The target is a CGGC domain-containing protein, or possibly a single domain of one. The binder is a nanobody, numbered sequentially along its chain rather than by an antibody convention.

Target sequence: MIFTNSLKYGDVVSKLDKEKDTITIVGCNGCVRASGAGGPEKMKELALKLRSDGCNVVDGYMLPVTCVESYIYKAKLSPNVNTVIALTCSAGFFNIKKNFSHVKVVESVEDIGLLVADANTGIIKVVMPYEKHKDKLGEEYIMGSDGKDKVVEKQIPMELEV

Starting nanobody: QVQLVESGGGLVQPGGSLRLSCAASGFTFSDYYMAWFRQAPGKEREGVSWLNDEGDDATYVDSVKDRFTISRHNANNTVYLQMNMLKPEDTAIYYCAAIGVDFEGGRFRFIEYWGQGTQVTVSS

The two are predicted to dock like this:
């Protein structure tokens, strides 16, 4: 799975034109959800925050995965949409750009590297960070925390076991 | 039946204060972001303040920052706008709004509920 973090909100908004952009959010329910940088709740939060700042977000699509191109066809953009915010990893972003080449596509997520997940503990571990993130090698996070709940050696998440 | 009912508007002198209230019913209040909008005579409706569903993230238009405070009580289904240091340019009809999202088959859309508005007039 790809470990991802949200870009800063200000960096995303800086790529939008509040007067001219009509926006759909296209999200992935895969790796970005496990990282906490995406998924249904993150999409809701982003959509409402953008509306509060005066951006013309009109709808969004939560796709099962966006790295599988056949799922991109399920997003039927409204006729007046000229901008897509990709709530996806870089593979999903590529597929969105390829299949919606007539609109502006804006990233909202940064790829960090490859993770492994332990479903019993809810912990993800960075095992193959990309070069610019090599300092993150071996870091552990609570699944869904968007890099906010880093696991330290003295703090181990506990689940009830039978 | 969804209802948003504003109260607390009126006539006030410059520099005065008012507290607007908006009572909500007919929907799950704690799932919705709440907002105040205003419309001055001859102008388009503008956003004034926005508050997330938990009440811990507030946004304000620059012209009211440090003068207005939005808050909510989810147990009472009520949102408030405390307006201090009122100016003549704050004269408007103030609208309460509830804004949420609804997912249907992997597509979401916005759901918006609006109150009828309450008049605020700031004049000598």

The target's site combines a helix spanning P40 to S52, the loop residues V57 and V58, and a strand from D59 to M62. It mixes nonpolar side chains (M43, A47, L48) with charged ones (K44, K49, R51, D59). All structures and binding changes here are computed by a model, not measured. Each design makes replacements in the running best, which begins as the starting nanobody.

## Design 1: R107N

In the nanobody's CDR3, R107 forms a salt bridge with target D59 and lies against target Y61. What happens with R107N?

Prediction: The replacement is deleterious in silico. Asparagine still meets Y61, but the salt bridge goes, as does a hydrogen bond from nanobody T59 to target K49. A short, neutral side chain is probably a poor partner for D59.

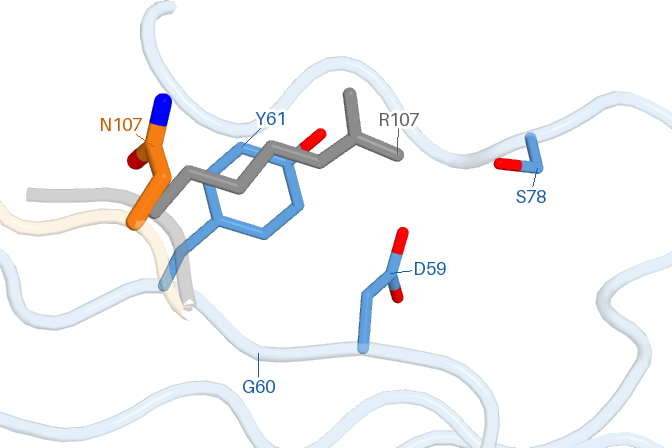
R107N beside target D59 and Y61, with the old side chain gray, the new one orange and target residues blue. Each close-up shows one of several predicted models, with close polar atoms joined by dashes; the text counts only contacts that most of the models share.

## Design 2: F103W + R107Y + F108R + F110V

Besides R107, this changes CDR3's phenylalanines. F103 touches target P40 and M43. F108 covers target M43, A47, D59 and G60, with a backbone hydrogen bond to G60, while F110 covers A47, L48, R51, V57 and V58. How does the combination fare?

Prediction: Modelled binding is sharply reduced, with no reliable placement of the nanobody. Burying a charge at 108 and shrinking 110 are plausible causes, though neither is tested alone.

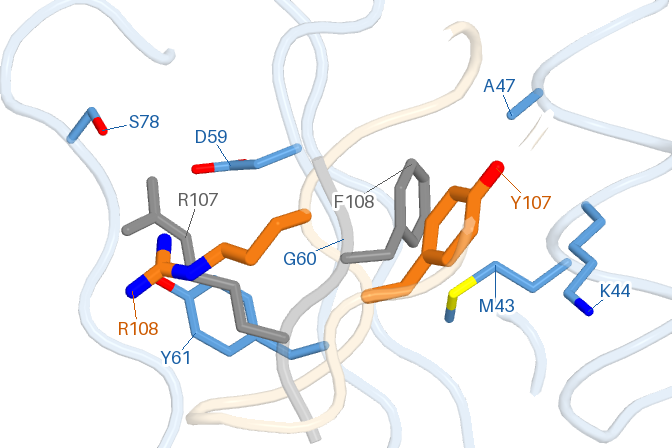
R107Y and F108R with target M43, A47, D59 and Y61.

## Design 3: F103W + R109T

F103 rests against target P40 and M43, while R109, also in CDR3, has no consistent partner. What does this pair do?

Prediction: Predicted binding is improved, and this becomes the running best. W103 additionally reaches target M62, and T109 grazes V58 and D59. Nanobody R107 settles against D59, although W50 loses touch with target R51. The larger ring may cover the nonpolar patch more fully, but either replacement could be responsible.

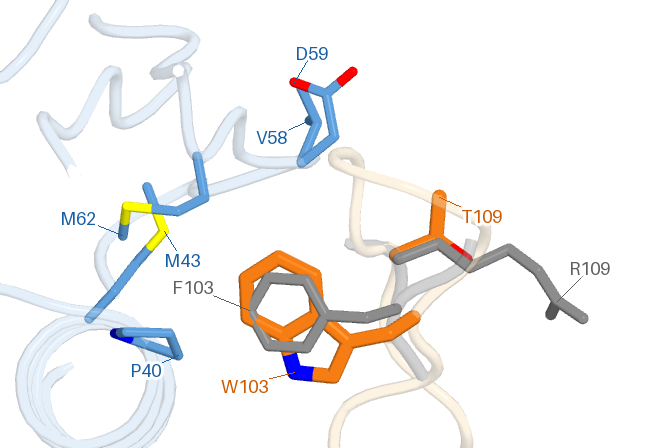
F103W and R109T with target P40, M43, V58, D59 and M62.

## Design 4: T59I + R107F + F108Y + F110N

Nanobody T59, in CDR2, now only brushes target S52 and D53. R107 pairs with target D59 and hydrogen bonds to Y61, while F108 and F110 lie between the target's helix and strand. What follows from replacing them together?

Prediction: The design underperforms badly in silico, and the model cannot settle on a bound arrangement. Losing the salt bridge while adding polar groups to a largely nonpolar contact may explain it.

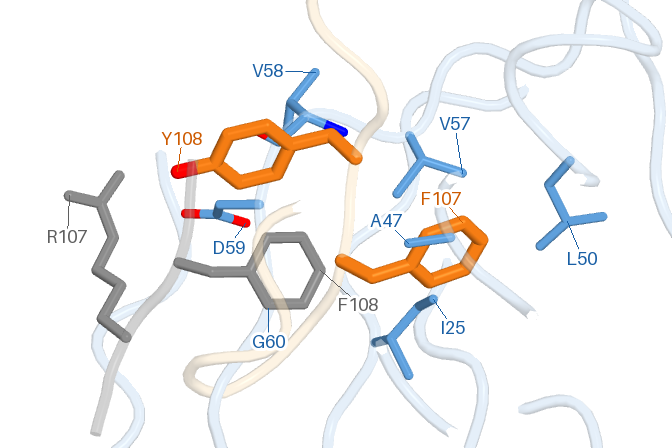
R107F and F108Y, laid onto the earlier design's pose, with target A47, V58, D59 and G60.

## Design 5: R107M

R107 engages both D59 and Y61 on the target's strand. What if it becomes methionine, which is long but uncharged?

Prediction: R107M is predicted to be deleterious. Methionine leans on Y61 but loses the hydrogen bond to it and all contact with D59. Together with R107N, this suggests that arginine's charged, hydrogen-bonding tip is what counts.

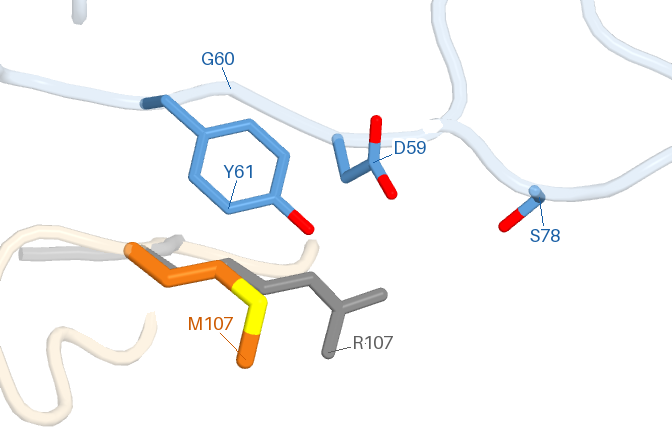
R107M near target D59 and Y61.

## Design 6: F108V + T109S

F108 spans target M43, A47, D59 and G60, and T109 lightly touches V58 and D59. How do smaller side chains perform?

Prediction: Computed binding is greatly reduced. V108 keeps its contact and backbone hydrogen bond with G60 but no longer reaches the helix or D59, and S109 has no lasting partner. The missing ring is the likelier cause, though both positions change.

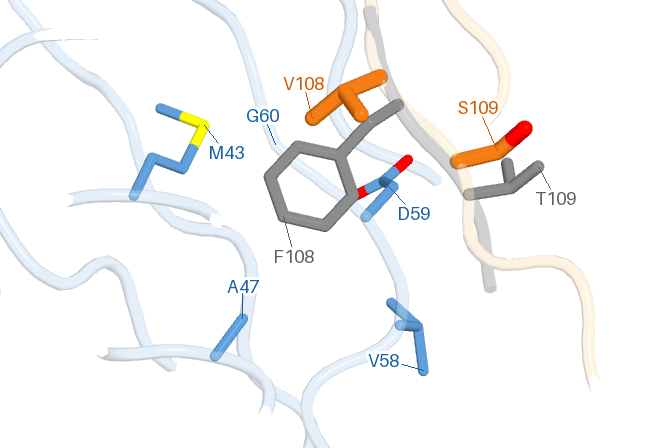
F108V and T109S with target M43, A47, V58, D59 and G60.

## Design 7: G106F

G106, in CDR3, makes a backbone-to-backbone hydrogen bond with target M62. What does adding an aromatic side chain do?

Prediction: G106F underperforms the running best in silico. The backbone bond survives, and the ring meets target P64 and K74. However, nanobody V101 loses target L48, W103 loses M43, and R107 loses its hydrogen bond to Y61. The added bulk seems to shift the loop.

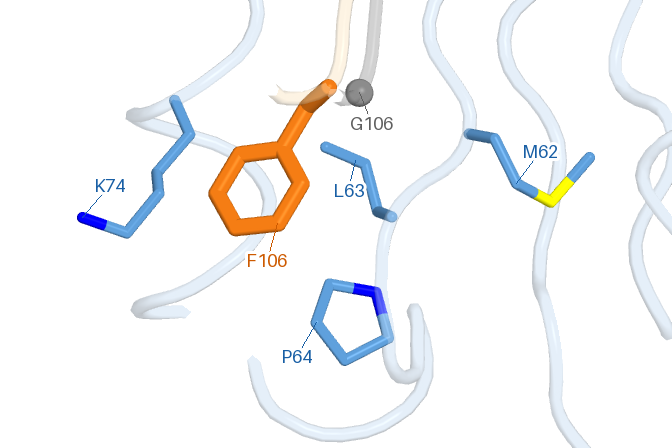
G106F with target M62, P64 and K74.

## Design 8: Y33I

In CDR1, Y33 sits against L48 on the target's helix. How does isoleucine compare?

Prediction: Predicted binding is reduced. I33 still touches L48, so the contacts offer no clear explanation. A smaller, branched side chain may cover the helix less well than a flat ring.

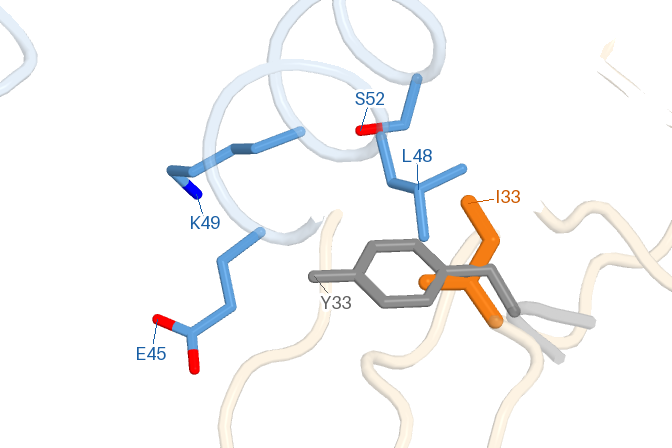
Y33I facing target E45, L48 and K49.

## Design 9: D31W + W50L + D53W + G106L

The backbone of D31, in CDR1, hydrogen bonds to target K44. In CDR2, W50 touches target S52, and nanobody D53 forms a salt bridge with K44. G106 bonds to target M62. What happens when all become hydrophobic side chains of a different size?

Prediction: The set is predicted to be strongly deleterious. Both new tryptophans touch K44, W31 only faintly, but the polar bonds to it vanish. L50 retains S52. L106 keeps its backbone bond and reaches target K74, while the contacts lost with G106F disappear again. Poorer pairing with K44 and a displaced CDR3 may both contribute.

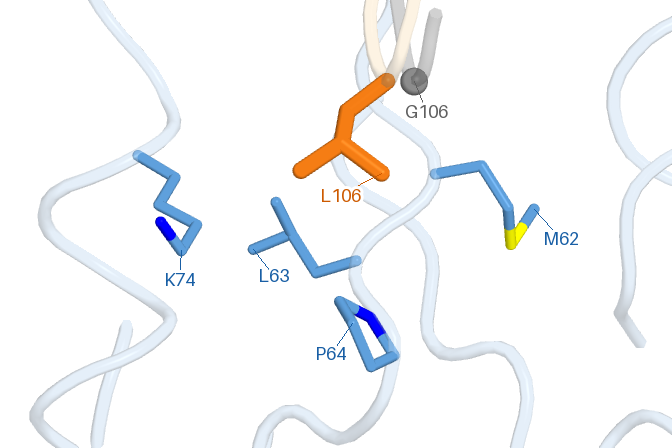
G106L with target M62, P64 and K74.

## Design 10: Y33F + I99V + G106E + F110R

Y33 contacts target L48, which CDR3's I99 just skims. G106 bonds to target M62, and F110 covers A47, L48, R51, V57 and V58. What is the combined effect?

Prediction: Modelled binding is reduced. F33 keeps L48, V99 grazes L48 and R51, and E106 adds a salt bridge to target K74. R110 hydrogen bonds with target N56 and the backbones of V57 and V58, but leaves A47 and L48 and brings positive charge close to R51. The new polar bonds may not repay that repulsion and lost nonpolar contact.

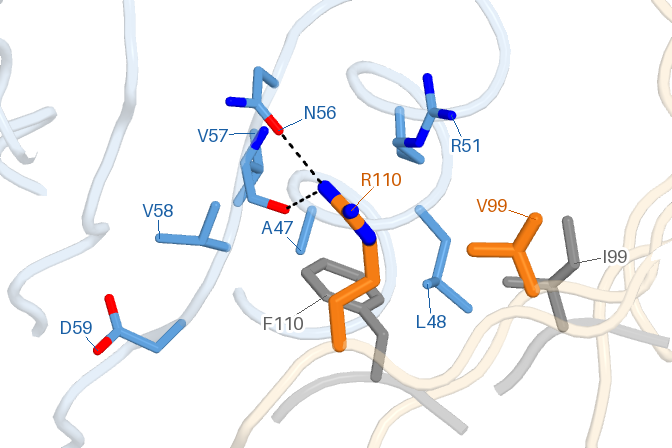
F110R and I99V with target A47, L48, R51, N56, V57 and V58.

## Design 11: Y33W

Y33's partner on the target's helix is L48. What does a larger ring do here?

Prediction: Y33W outperforms in silico and becomes the running best. Tryptophan extends across target E45, L48 and K49, although nanobody V101 loses L48. Taken with Y33I, this suggests that a broad aromatic face suits this stretch of helix.

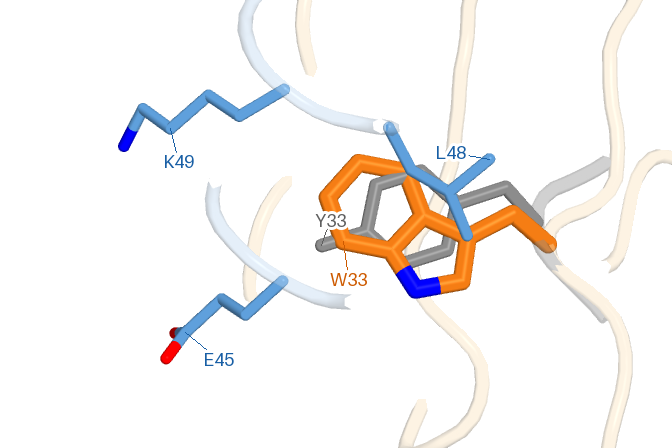
Y33W with target E45, L48 and K49.

## Design 12: I111K

I111 lies in CDR3 but makes no persistent contact with the target. Does a positive charge here matter?

Prediction: I111K is predicted to be neutral and is not kept. Lysine finds no partner either, which probably explains the tolerance.

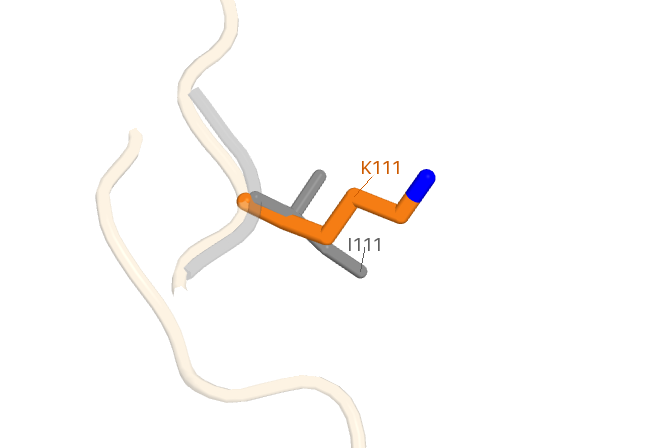
I111K, with no target residue close enough to be drawn.

## Design 13: W33D + W50L + I99S + T109Y

W33 covers target E45, L48 and K49, W50 touches R51 and S52, I99 meets L48, and T109 brushes D59. How does this set of replacements fare?

Prediction: Predicted binding is severely reduced, and no trustworthy complex emerges. Small polar residues at 33 and 99 would strip nonpolar cover from L48, a plausible cause that cannot be separated from the other changes.

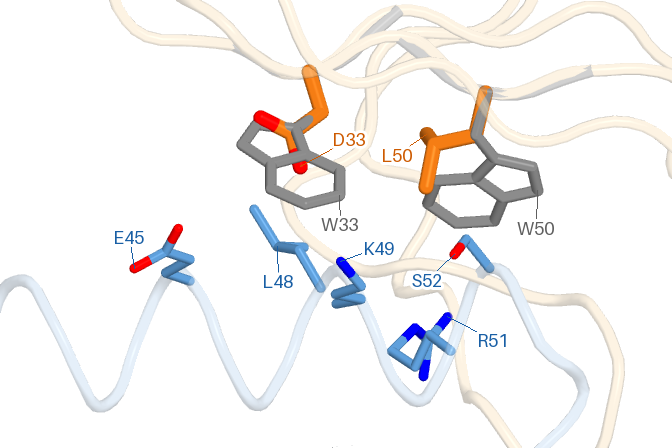
W33D and W50L, laid onto the earlier design's pose, with target E45, L48, K49, R51 and S52.

## Design 14: D57S

Nanobody D57, in CDR2, forms a salt bridge with target K49. What happens with serine?

Prediction: Computed binding is essentially unchanged, and the running best keeps D57. Serine makes no regular contact, so this salt bridge appears dispensable, perhaps because water competes for its charges.

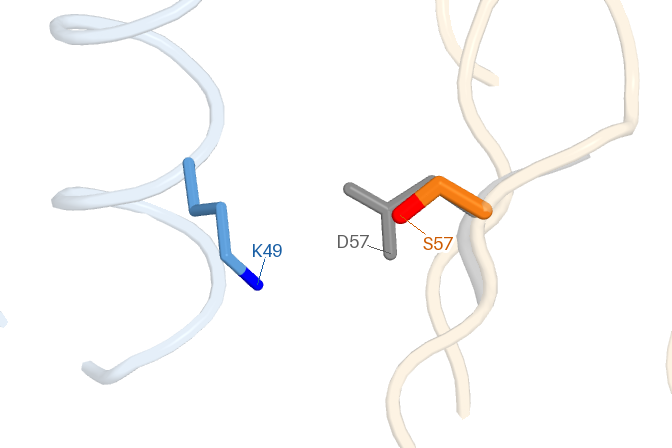
D57S near target K49.

## Design 15: T28P + W50Y + E54K + I99E

Neither T28 in CDR1 nor E54 in CDR2 holds a contact with the target. W50 touches target R51 and S52, and I99 rests against L48. What do these replacements do together?

Prediction: The combination is predicted to be beneficial and becomes the running best. E99 keeps L48 while lying along R51 and forming a salt bridge with it. Y50 retains only S52, K54 grazes target E45, and P28 stays out of contact. Pairing with R51 is an appealing explanation, but no design isolates it.

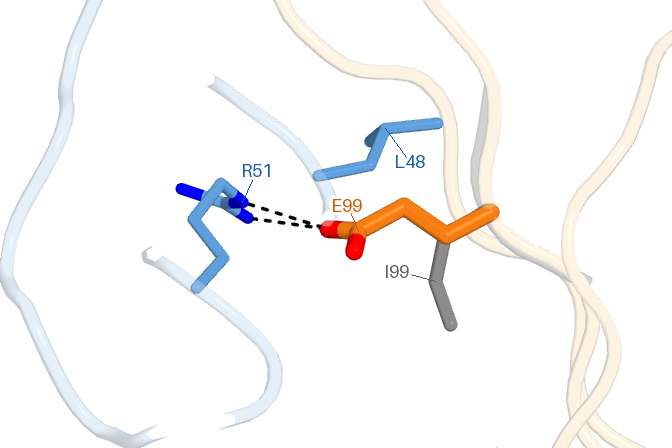
I99E with target L48 and R51.

## Design 16: K54V + G106Q

K54 makes glancing contact with target E45, and G106 bonds to the backbone of target M62. How do valine and glutamine perform?

Prediction: The pair underperforms by a wide margin in silico. V54 loses E45, while Q106 keeps the backbone bond and touches target P64. A like-charge approach between nanobody D53 and target E41 also disappears, so the contacts explain little of the drop. Every design replacing G106 fares worse, hinting that the loop needs glycine's small size or flexibility.

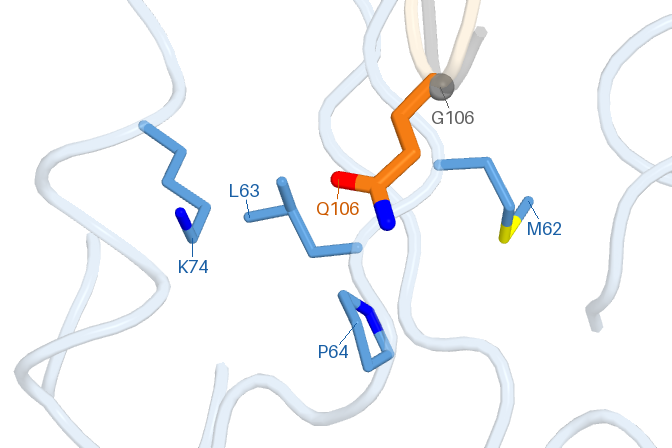
G106Q with target M62, P64 and K74.

## Design 17: D31S

D31 hydrogen bonds to target K44 through its backbone. What does serine change?

Prediction: D31S is neutral in the model and is not carried forward. The hydrogen bond persists, as expected for one that does not use the side chain.

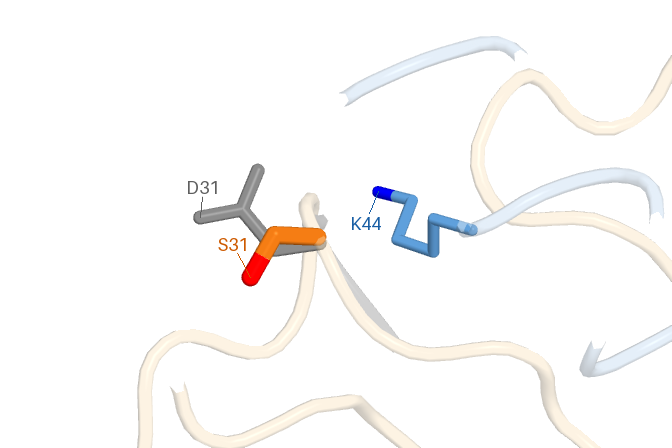
D31S beside target K44.

## What this target wants

Design 15 is the overall best, carrying T28P + Y33W + W50Y + E54K + I99E + F103W + R109T. Its modelled interface is confident, and its predicted binding is far better than that of the starting nanobody.

Final nanobody: QVQLVESGGGLVQPGGSLRLSCAASGFPFSDYWMAWFRQAPGKEREGVSYLNDKGDDATYVDSVKDRFTISRHNANNTVYLQMNMLKPEDTAIYYCAAEGVDWEGGRFTFIEYWGQGTQVTVSS

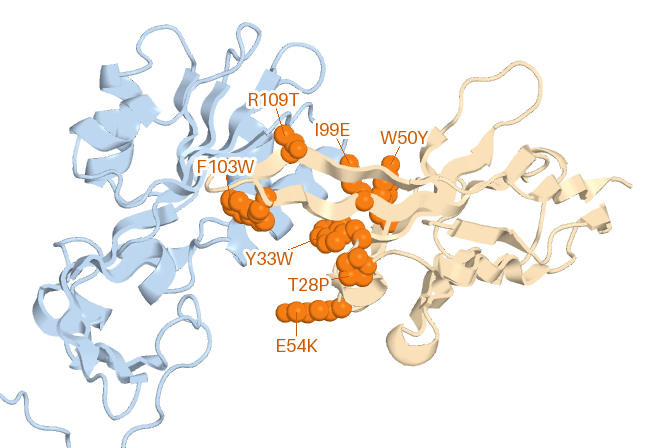
The final complex, with the target pale blue, the nanobody pale orange and side chains that differ from the start as orange spheres.

The predictions favor an interface carried by CDR3, with F108 and F110 filling the largely nonpolar surface between the target's helix and strand. Backbone hydrogen bonds from nanobody positions 106 and 108 hold that strand, and arginine at 107 pairs with target D59 and Y61. In CDR1, they favor tryptophan at 33, over target L48 and K49. Tryptophan at 103, by target P40 and M62, and glutamate at 99, by target R51, also belong to improved designs, though only alongside other replacements.

The predictions argue against removing the charge at 107, shrinking the ring at 33, or replacing glycine at 106. Designs that put small or polar residues at 108 or 110 also fare poorly, always in combinations. Nanobody positions 31, 57 and 111 look more forgiving, each accepting the one replacement tested there alone.